# Designing an antibody against glutaminyl-tRNA synthetase

The target is glutaminyl-tRNA synthetase from Bacteroidota, possibly a single domain of it: MKQLLLTLLSVASFSLNAQESPKPLKLDQNKKVIEVLASCGSCNFKMKVPGCPLAIKMDDKFYLVEGTKIDDHGDAHADDGFCNAIKKAKVQGSIEGERFKVTYFEIIKEGPKK

The starting antibody Fv, numbered sequentially along each chain, is: VH: EVQLVQSGAEVKKPGASVKVSCKASGYNFITPAMYWVRQAPGQGLEWIGEIFPVFGETNFNEKFKSRATLTVDTSTSTAYLELSSLRSEDTAVYYCARGRFTDYWGQGTLVTVSS VL: DIQMTQSPSSLSASVGDRVTITCKASQNIDKMLAWFQQKPGKAPKGLIYSASKLLSGVPSRFSGSGSGTDFTLTISSLQPEDFATYYCQQAYVLPGTFGQGTKVEIK

Predicted complex (target, then binder):
Amino acid sequence: MKQLLLTLLSVASFSLNAQESPKPLKLDQNKKVIEVLASCGSCNFKMKVPGCPLAIKMDDKFYLVEGTKIDDHGDAHADDGFCNAIKKAKVQGSIEGERFKVTYFEIIKEGPKK
Amino acid sequence: EVQLVQSGAEVKKPGASVKVSCKASGYNFITPAMYWVRQAPGQGLEWIGEIFPVFGETNFNEKFKSRATLTVDTSTSTAYLELSSLRSEDTAVYYCARGRFTDYWGQGTLVTVSS
Amino acid sequence: DIQMTQSPSSLSASVGDRVTITCKASQNIDKMLAWFQQKPGKAPKGLIYSASKLLSGVPSRFSGSGSGTDFTLTISSLQPEDFATYYCQQAYVLPGTFGQGTKVEIK
């Protein structure tokens, strides 16, 4: 009886803390990883969209990214930011029209030489 | 540090062409677009066009579309503006500038078109 | 095309003064606004990108603010080397367009 009550309290506390957290973008080991080019769509992919939205180039097509934003990946306007750079990235997700909805997004880091 | 170094001043007659070079260093030349902007004497700044070195694709101000050519040589990290059918109103300082925010500018190239 | 209108066209100020320059866009450009300094006979020099972010090496007396259509460049304490013409530029859509400039002169 006492141990069951403590277990229920622990589960309730854990559930409350976990339910409010947003889902992180996490690698699914059971799904294919696609290597793409990522950048600002309007700045570096010649997409006719306003602002500086995060985009990918995959198989000679351009997609606006859903599920992560350009500013989630550092200062976009820094010298190595997505407004001034095209970077390789590993993604998982799905094509939904002219958008790619990511469930995983990881920038592939180059060596220490630029 | 980012540097954009342009070719020297040119004097041209009406109807001729001019080709201005812009050699980039201190950053990855391939990735950001290169803007071309001009400034007539005592006037403001006028956008000519842009080139994306990664693709070789261009966009132009409609005013210049029929007379301007933008190219790059990625092996030398150099961008080029060629403007043909020159007129006296094309007399200006021509600048290259990096990216959509034009955060770094070349020193400028004066092109004088005698009337 | 998006028109960029600067105010004032010129101003006179003393060393140490606070100087404020405004730039209005003809439509919403979010924060896609840059500021430049140009001295006579020189190329423009970048100051601020994304409305408020200082470029490397730019003195902290320069600041930018605003979003949407109304933007401000402020020099908190004008220095002798700050006499120049200042331009804004929108980077929201093509073609990139520039304000007409604001000339800052020593009184």
């Amino acid at each position: 009886m006492k141990q069951l009550l403590l277990t229920l309290l622990s589960v309730a506390s854990f559930s409350l803390n976990a339910q409010e957290s947003p889902k992180p973008l996490k690698l699914d080991q059971n799904k294919k990883v696609i290597e793409v080019l990522a950048s600002c769509g309007s700045c570096n992919f010649k997409m006719k969209v306003p602002g500086c939205p995060l985009a990918i180039k995959m198989d000679d097509k351009f997609y606006l990214v859903e599920g992560t934003k350009i500013d989630d990946h550092g200062d976009a306007h820094a010298d190595d930011g997505f407004c001034n750079a095209i970077k390789k990235a590993k993604v998982q997700g799905s094509i939904e029209g002219e958008r790619f909805k990511v469930t995983y997004f990881e920038i592939i880091k180059e060596g220490p030489k630029k | 540090e980012v540097q954009l170094v342009q070719s020297g001043a040119e004097v041209k007659k009406p109807g001729a062409s001019v080709k201005v070079s812009c050699k980039a260093s201190g950053y990855n030349f391939i990735t950001p677009a290169m803007y071309w902007v001009r400034q007539a004497p005592g006037q403001g700044l006028e956008w000519i066009g842009e080139i994306f070195p990664v693709f070789g694709e261009t966009n132009f101000n409609e005013k210049f579309k029929s007379r301007a050519t933008l190219t790059v040589d990625t092996s030398t990290s150099t961008a080029y503006l060629e403007l043909s059918s020159l007129r006296s109103e094309d007399t200006a300082v021509y600048y290259c500038a990096r990216g959509r925010f034009t955060d770094y500018w070349g020193q400028g190239t004066l092109v004088t078109v005698s009337s | 095309d998006i028109q960029m209108t600067q105010s004032p066209s010129s101003l006179s100020a003393s060393v140490g003064d606070r100087v404020t320059i405004t730039c209005k866009a003809s439509q919403n450009i979010d924060k896609m606004l840059a500021w430049f300094q140009q001295k006579p006979g020189k190329a423009p020099k970048g100051l601020i990108y994304s409305a408020s972010k200082l470029l490397s090496g730019v003195p902290s007396r320069f600041s930018g603010s605003g979003s949407g259509t109304d933007f401000t460049l402020t020099i908190s304490s004008l220095q002798p080397e700050d006499f120049a013409t200042y331009y804004c530029q929108q980077a929201y859509v093509l073609p990139g367009t520039f304000g007409q400039g604001t000339k800052v002169e020593i009184k």

All structures and binding effects described here are inferred by computation, and none has been measured.

## The antibody loops and nearby framework

The first variant changes H:threonine 58 to arginine and H:arginine 100 to tyrosine (H: and L: mark the antibody's heavy and light chains; target residues have no prefix). It should bind less avidly than the starting design, which remains the incumbent, or best design so far. Neither can be placed reliably on the target, so contacts offer no explanation.

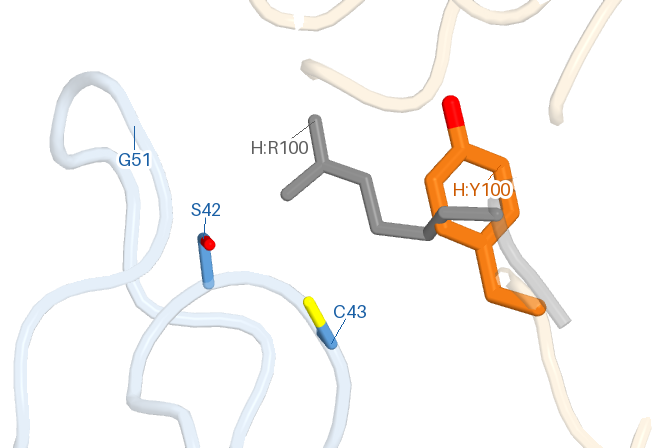
H:Arg100 to tyrosine near Ser42, Cys43 and Gly51, with the old side chain gray, the new one orange and target residues blue. Only one of the repeated predictions is pictured each time, with dashes for its possible hydrogen bonds; a bond that most other predictions lack is treated as absent in the text.

Changing H:threonine 31 to phenylalanine and L:tyrosine 49 to histidine is predicted to weaken binding. The binding geometry is still uncertain, and both replacements are dropped.

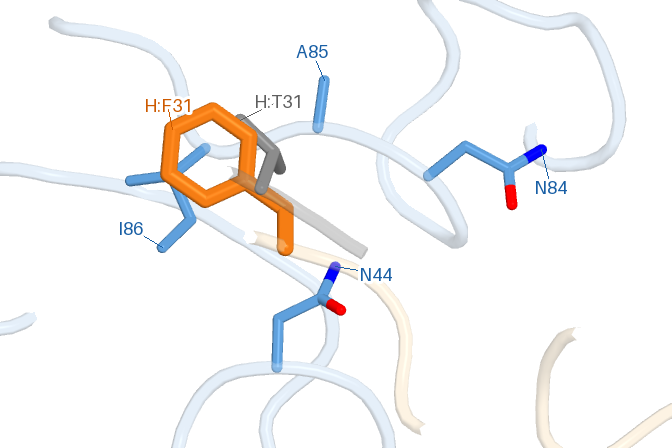
H:Thr31 to phenylalanine, with target residues Asn44, Asn84, Ala85 and Ile86.

For H:asparagine 28 to tryptophan with H:threonine 58 to glutamine, the computed call is unfavorable. Again there is no dependable structure to interpret, and the starting design stays.

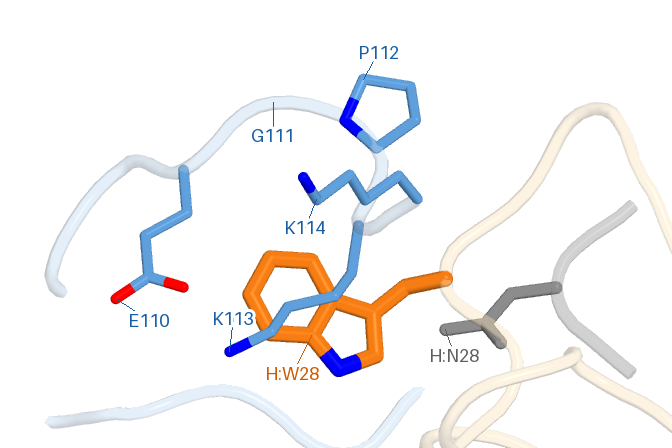
H:Asn28 to tryptophan beside the target stretch from Glu110 to Lys114.

The variant with H:isoleucine 30 to threonine and H:aspartate 103 to threonine should bind more avidly, and it becomes the incumbent. The antibody now takes a definite position on the target. Neither threonine makes a lasting contact, so any benefit is probably indirect, perhaps through loop shape or the removal of a negative charge.

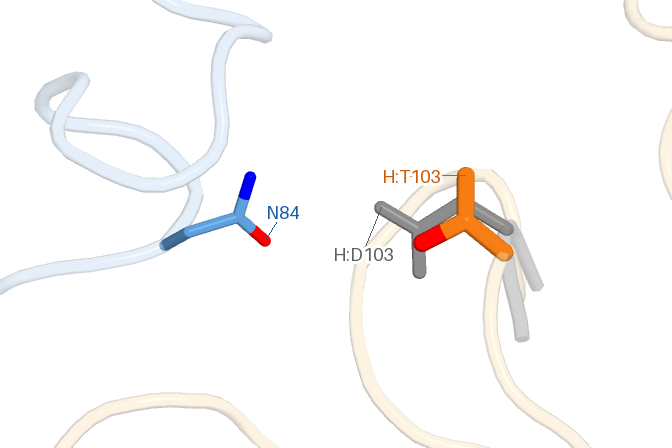
H:Asp103 to threonine, with target Asn84.

## The surface around Asn44 and Ile86

Together, H:asparagine 28 to threonine, H:threonine 31 to asparagine, H:phenylalanine 52 to isoleucine and L:tyrosine 92 to aspartate are predicted to weaken binding greatly. In the incumbent, H:Thr31 rests against Ala85 and Ile86, H:Phe52 covers Cys43, Asn44 and Lys46, and L:Tyr92 lies against Pro50 and Gly51. The discarded variant has no reliable placement. Losing aromatic surface is a plausible cause, but no replacement can be singled out.

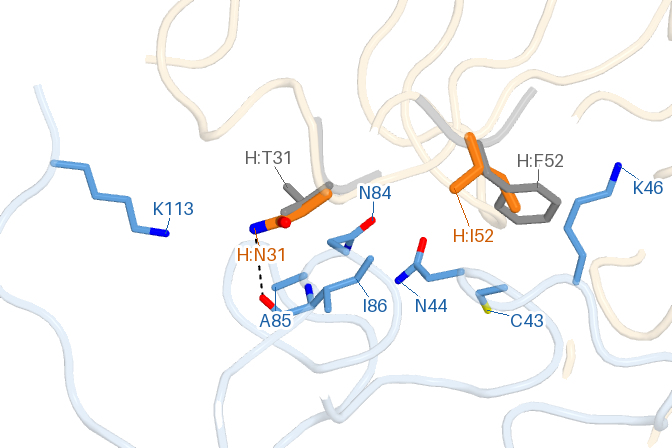
H:Phe52 to isoleucine and H:Thr31 to asparagine, with target residues including Asn44, Lys46, Ala85 and Ile86.

For H:proline 32 to histidine with H:phenylalanine 55 to leucine, the computed call is strongly favorable, and both are carried forward. The proline lay against Asn84, whereas histidine meets Ala85 and hydrogen-bonds to the Asp79 backbone, which proline cannot do. Leucine gives up Phe62 but keeps Phe45, Lys57 and Ile86, a largely hydrophobic patch that suits it.

The antibody also shifts. H:Thr31 gains a backbone-to-backbone hydrogen bond with Ile86, H:Asn28 bonds to Glu110, and H:Glu50 forms a salt bridge with Lys46. The gain may reflect this whole rearrangement.

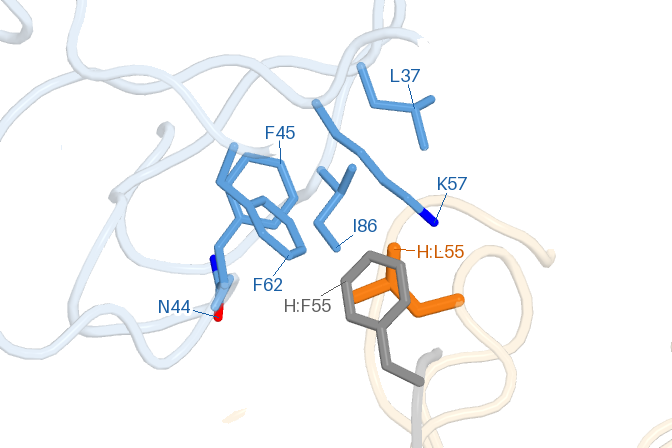
H:Phe55 to leucine, with target residues including Phe45, Lys57, Phe62 and Ile86.

With H:phenylalanine 52 to arginine and L:serine 50 to glycine, the antibody should bind less avidly, so the incumbent stands. Arginine hydrogen-bonds to Asn44 but gives up the ring's contact with Ile86, while glycine loses serine's faint touch on His77. The H:Glu50 salt bridge also disappears. A positive charge may be a poor substitute for hydrophobic surface so near Lys46.

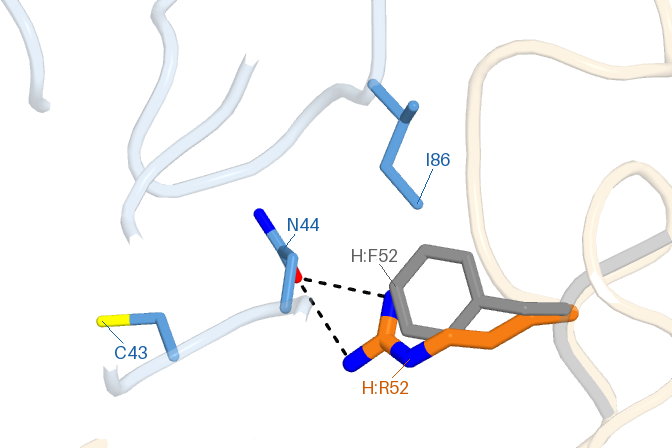
H:Phe52 to arginine, with target Cys43, Asn44 and Ile86.

Changing H:asparagine 28 to histidine and H:arginine 100 to methionine is predicted to weaken binding, and neither is kept. Histidine retains the bond to Glu110 and adds contacts with Gly111 and Lys113. Methionine trades arginine's bond to the Cys43 backbone, and its unfavorable closeness to Lys46, for contacts with His77, Cys83 and Asn84. However, the antibody moves, pulling H:Phe52 and H:Leu55 off Ile86. Local gains may not repay losses elsewhere.

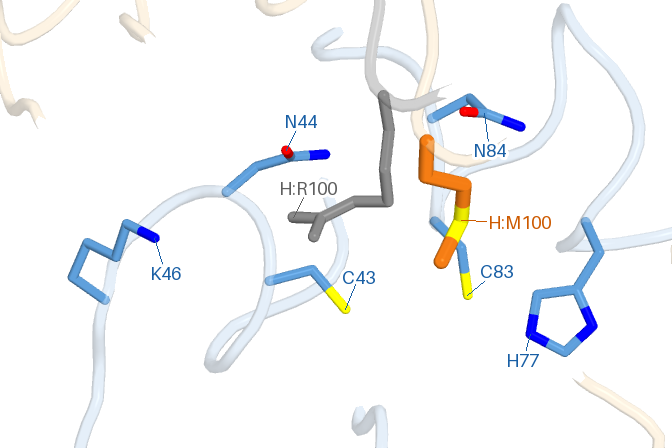
H:Arg100 to methionine, with target residues including Cys43, Lys46, His77, Cys83 and Asn84.

For H:threonine 30 to alanine with H:phenylalanine 52 to leucine, the computed call is neutral, and the incumbent is unchanged. The threonine only grazed Ile86, so alanine forfeits little. Leucine keeps Asn44 but loses Ile86, while H:His32 gains contact with Asn84 and L:Ser50 settles against His77. In this setting, a smaller hydrophobic residue seems tolerable at H:52.

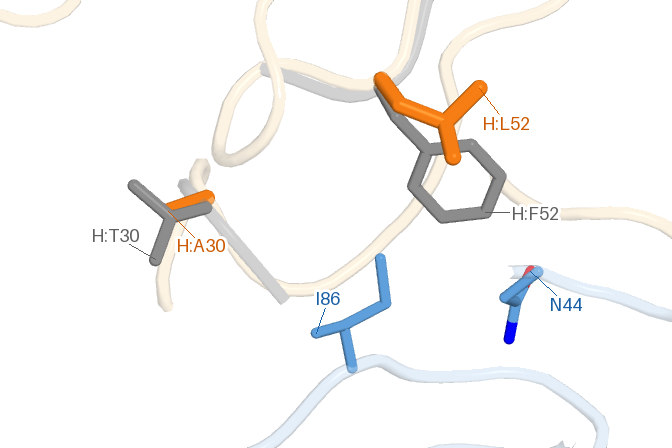
H:Phe52 to leucine and H:Thr30 to alanine, with target Asn44 and Ile86.

## The Asp75 to Asn84 loop and its neighbors

The next variant combines H:asparagine 28 to threonine, H:valine 54 to alanine, H:glycine 99 to asparagine and L:tyrosine 49 to phenylalanine. It should bind more avidly and becomes the incumbent. Threonine loses the Glu110 bond, alanine loosens contact with Leu37 and Ile86, and asparagine just brushes Asp79 and Asn84.

The visible gains lie elsewhere. L:Phe49 sits against Ala78 and Asp79, where tyrosine had only skimmed His77. H:Phe52 regains Lys46, and H:Arg100 hydrogen-bonds to Asn84 and the Cys83 backbone. A closer fit to this loop may explain the result, though the replacements share the credit.

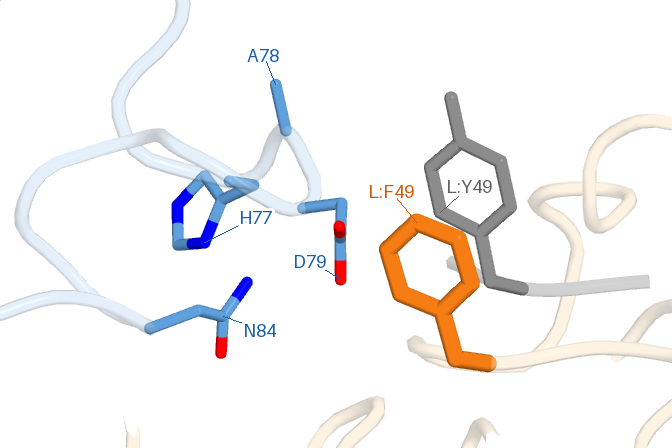
L:Tyr49 to phenylalanine, with target His77, Ala78, Asp79 and Asn84.

Changing H:threonine 31 to valine and H:glutamate 50 to tryptophan is predicted to weaken binding sharply. The incumbent, which stays, bonds to Ile86 through the backbone of H:Thr31, while H:Glu50 now only grazes Lys46. Valine could in principle keep that backbone bond, and tryptophan's bulk may crowd the interface, but the variant's placement is too uncertain to tell.

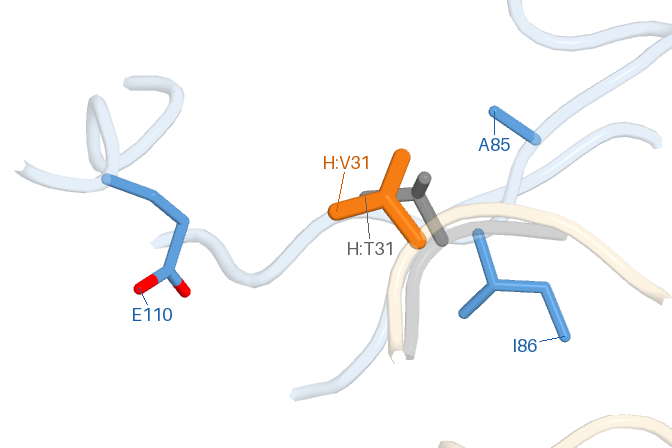
H:Thr31 to valine, with target Ala85, Ile86 and Glu110.

For H:leucine 55 to isoleucine, H:asparagine 99 to lysine, H:threonine 103 to serine and L:phenylalanine 49 to tyrosine, the computed call is strongly unfavorable, and all are dropped. Isoleucine keeps Phe45 but swaps Ile86 for Lys57, lysine bonds to Asn44, and serine loses a marginal contact with Asp79. Tyrosine bonds to Asp75 but leaves Asp79. H:Arg100 also loses Cys43 and Cys83, which the new polar contacts apparently cannot offset.

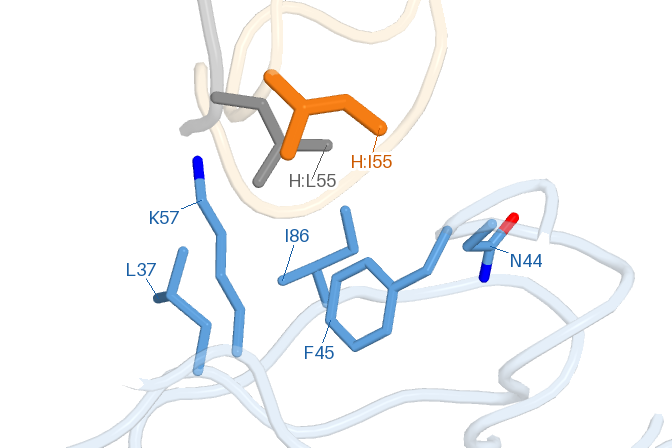
H:Leu55 to isoleucine, with target residues including Phe45, Lys57 and Ile86.

The variant with H:phenylalanine 52 to leucine and H:arginine 98 to asparagine should bind far less avidly and is set aside. Leucine loses Lys46 and only skims Asn44 and Ile86. The short, neutral asparagine cannot replace arginine's salt bridge with Asp79, and H:Arg100 moves its bonds from Cys83 and Asn84 to Cys43 and Asn44. Since leucine was tolerated earlier, the salt bridge is the likelier cause, although that comparison involved a different incumbent.

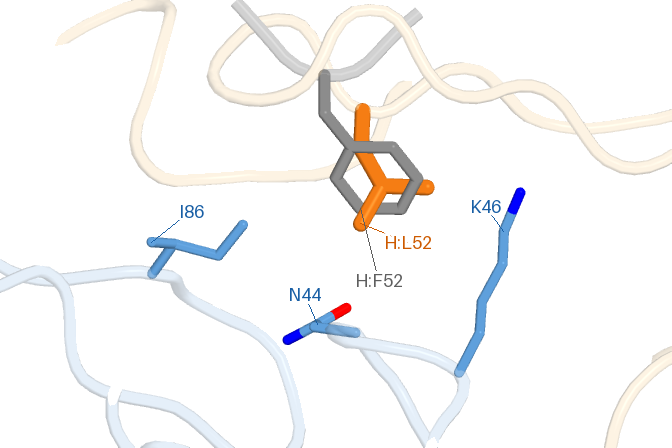
H:Phe52 to leucine, with target Asn44, Lys46 and Ile86.

## The rim and the loops beside it

Changing H:phenylalanine 52 to glutamine and H:alanine 54 to tyrosine is predicted to weaken binding, so neither is kept. Tyrosine reaches Leu37 and Lys88, but glutamine retains only Ile86 from the ring's contacts, and H:Arg100 again lets go of Cys83 and Asn84. Added surface at the edge seems not to compensate for a loosened center.

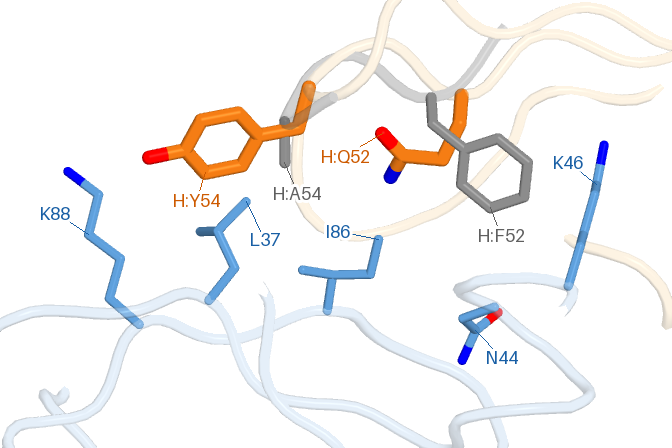
H:Phe52 to glutamine and H:Ala54 to tyrosine, with target Leu37, Asn44, Lys46, Ile86 and Lys88.

For H:glycine 26 to phenylalanine with H:phenylalanine 101 to valine, the computed call is unfavorable, and the incumbent holds. Glycine merely brushed Lys113, and the new ring meets Lys114 at the target's presumably flexible end. Valine loses the old ring's contact with Asn84, and H:Arg100 loses its bond to that residue too. An aromatic ring may be worth more beside Asn84 than at the terminus.

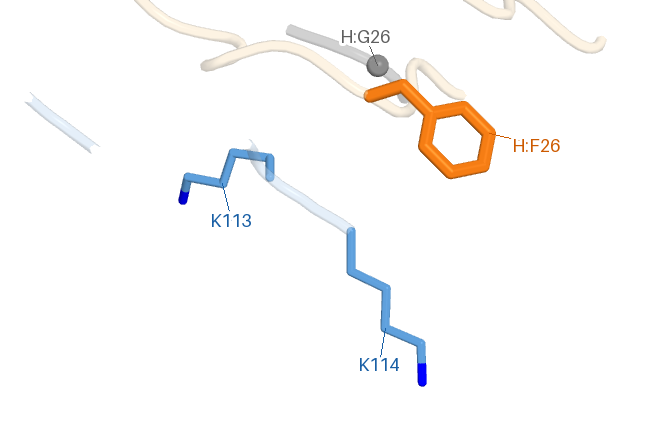
H:Gly26 to phenylalanine, with target Lys113 and Lys114.

With H:histidine 32 to tyrosine and L:phenylalanine 49 to tyrosine, the antibody should bind far less avidly, and both are rejected. H:Tyr32 contacts Asp80 and Ala85 but lacks histidine's bond to the Asp79 backbone, although H:Asn99 now makes one. L:Tyr49 again bonds to Asp75 at the expense of Asp79, while H:Arg100 leaves Cys43 and L:Lys53 slips off His77. Both returns to L:Tyr49 fare poorly, hinting that its hydroxyl disturbs the fit, but neither isolates it.

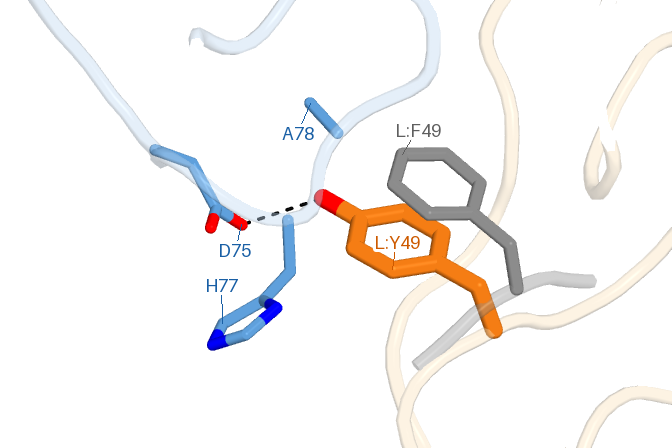
L:Phe49 to tyrosine, with the old binder laid onto the new pose beside target Asp75, His77 and Ala78.

## The complete interface

The best design overall is the last incumbent: VH: EVQLVQSGAEVKKPGASVKVSCKASGYTFTTHAMYWVRQAPGQGLEWIGEIFPALGETNFNEKFKSRATLTVDTSTSTAYLELSSLRSEDTAVYYCARNRFTTYWGQGTLVTVSS VL: DIQMTQSPSSLSASVGDRVTITCKASQNIDKMLAWFQQKPGKAPKGLIFSASKLLSGVPSRFSGSGSGTDFTLTISSLQPEDFATYYCQQAYVLPGTFGQGTKVEIK

It carries H:Thr28, H:Thr30, H:His32, H:Ala54, H:Leu55, H:Asn99, H:Thr103 and L:Phe49. It is predicted to bind far better than the starting design, and its modelled interface is moderately confident.

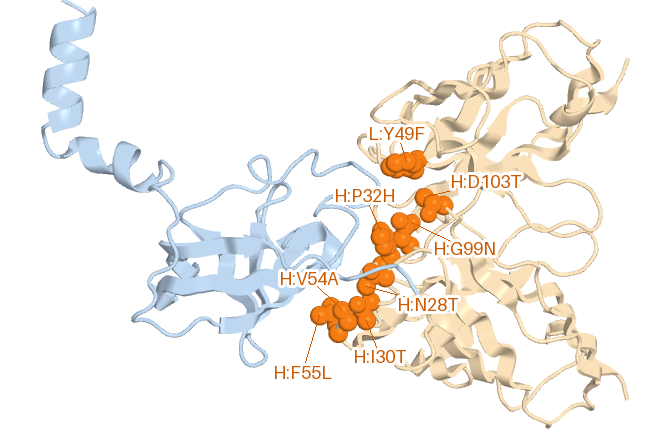
The final complex, with the target pale blue, the binder pale orange and side chains that differ from the start as orange spheres.

The predictions favor a binder that engages the target's acidic loop from several sides. H:Arg98 and L:Lys53 supply positive charges for Asp79 and Asp75. H:His32 hydrogen-bonds to the Asp79 backbone, and L:Phe49 lays a plain aromatic ring against Ala78 and Asp79. Further along, H:Arg100 offers long hydrogen-bond donors to Cys83 and Asn84, supported by the ring of H:Phe101.

Beside that loop, they favor hydrophobic side chains: phenylalanine at H:52 across Asn44, Lys46 and Ile86, and leucine at H:55 against Phe45 and Ile86. H:Thr31 secures Ile86 through its backbone.

They disfavor polar or charged residues at H:52, tyrosine at H:32 or L:49, tryptophan at H:50, and the loss of either CDR-H3 arginine, though each of these comes from a combined variant. New contacts at the rim or terminus bring no predicted gain when they come with a looser hold on Asn84 or Ile86.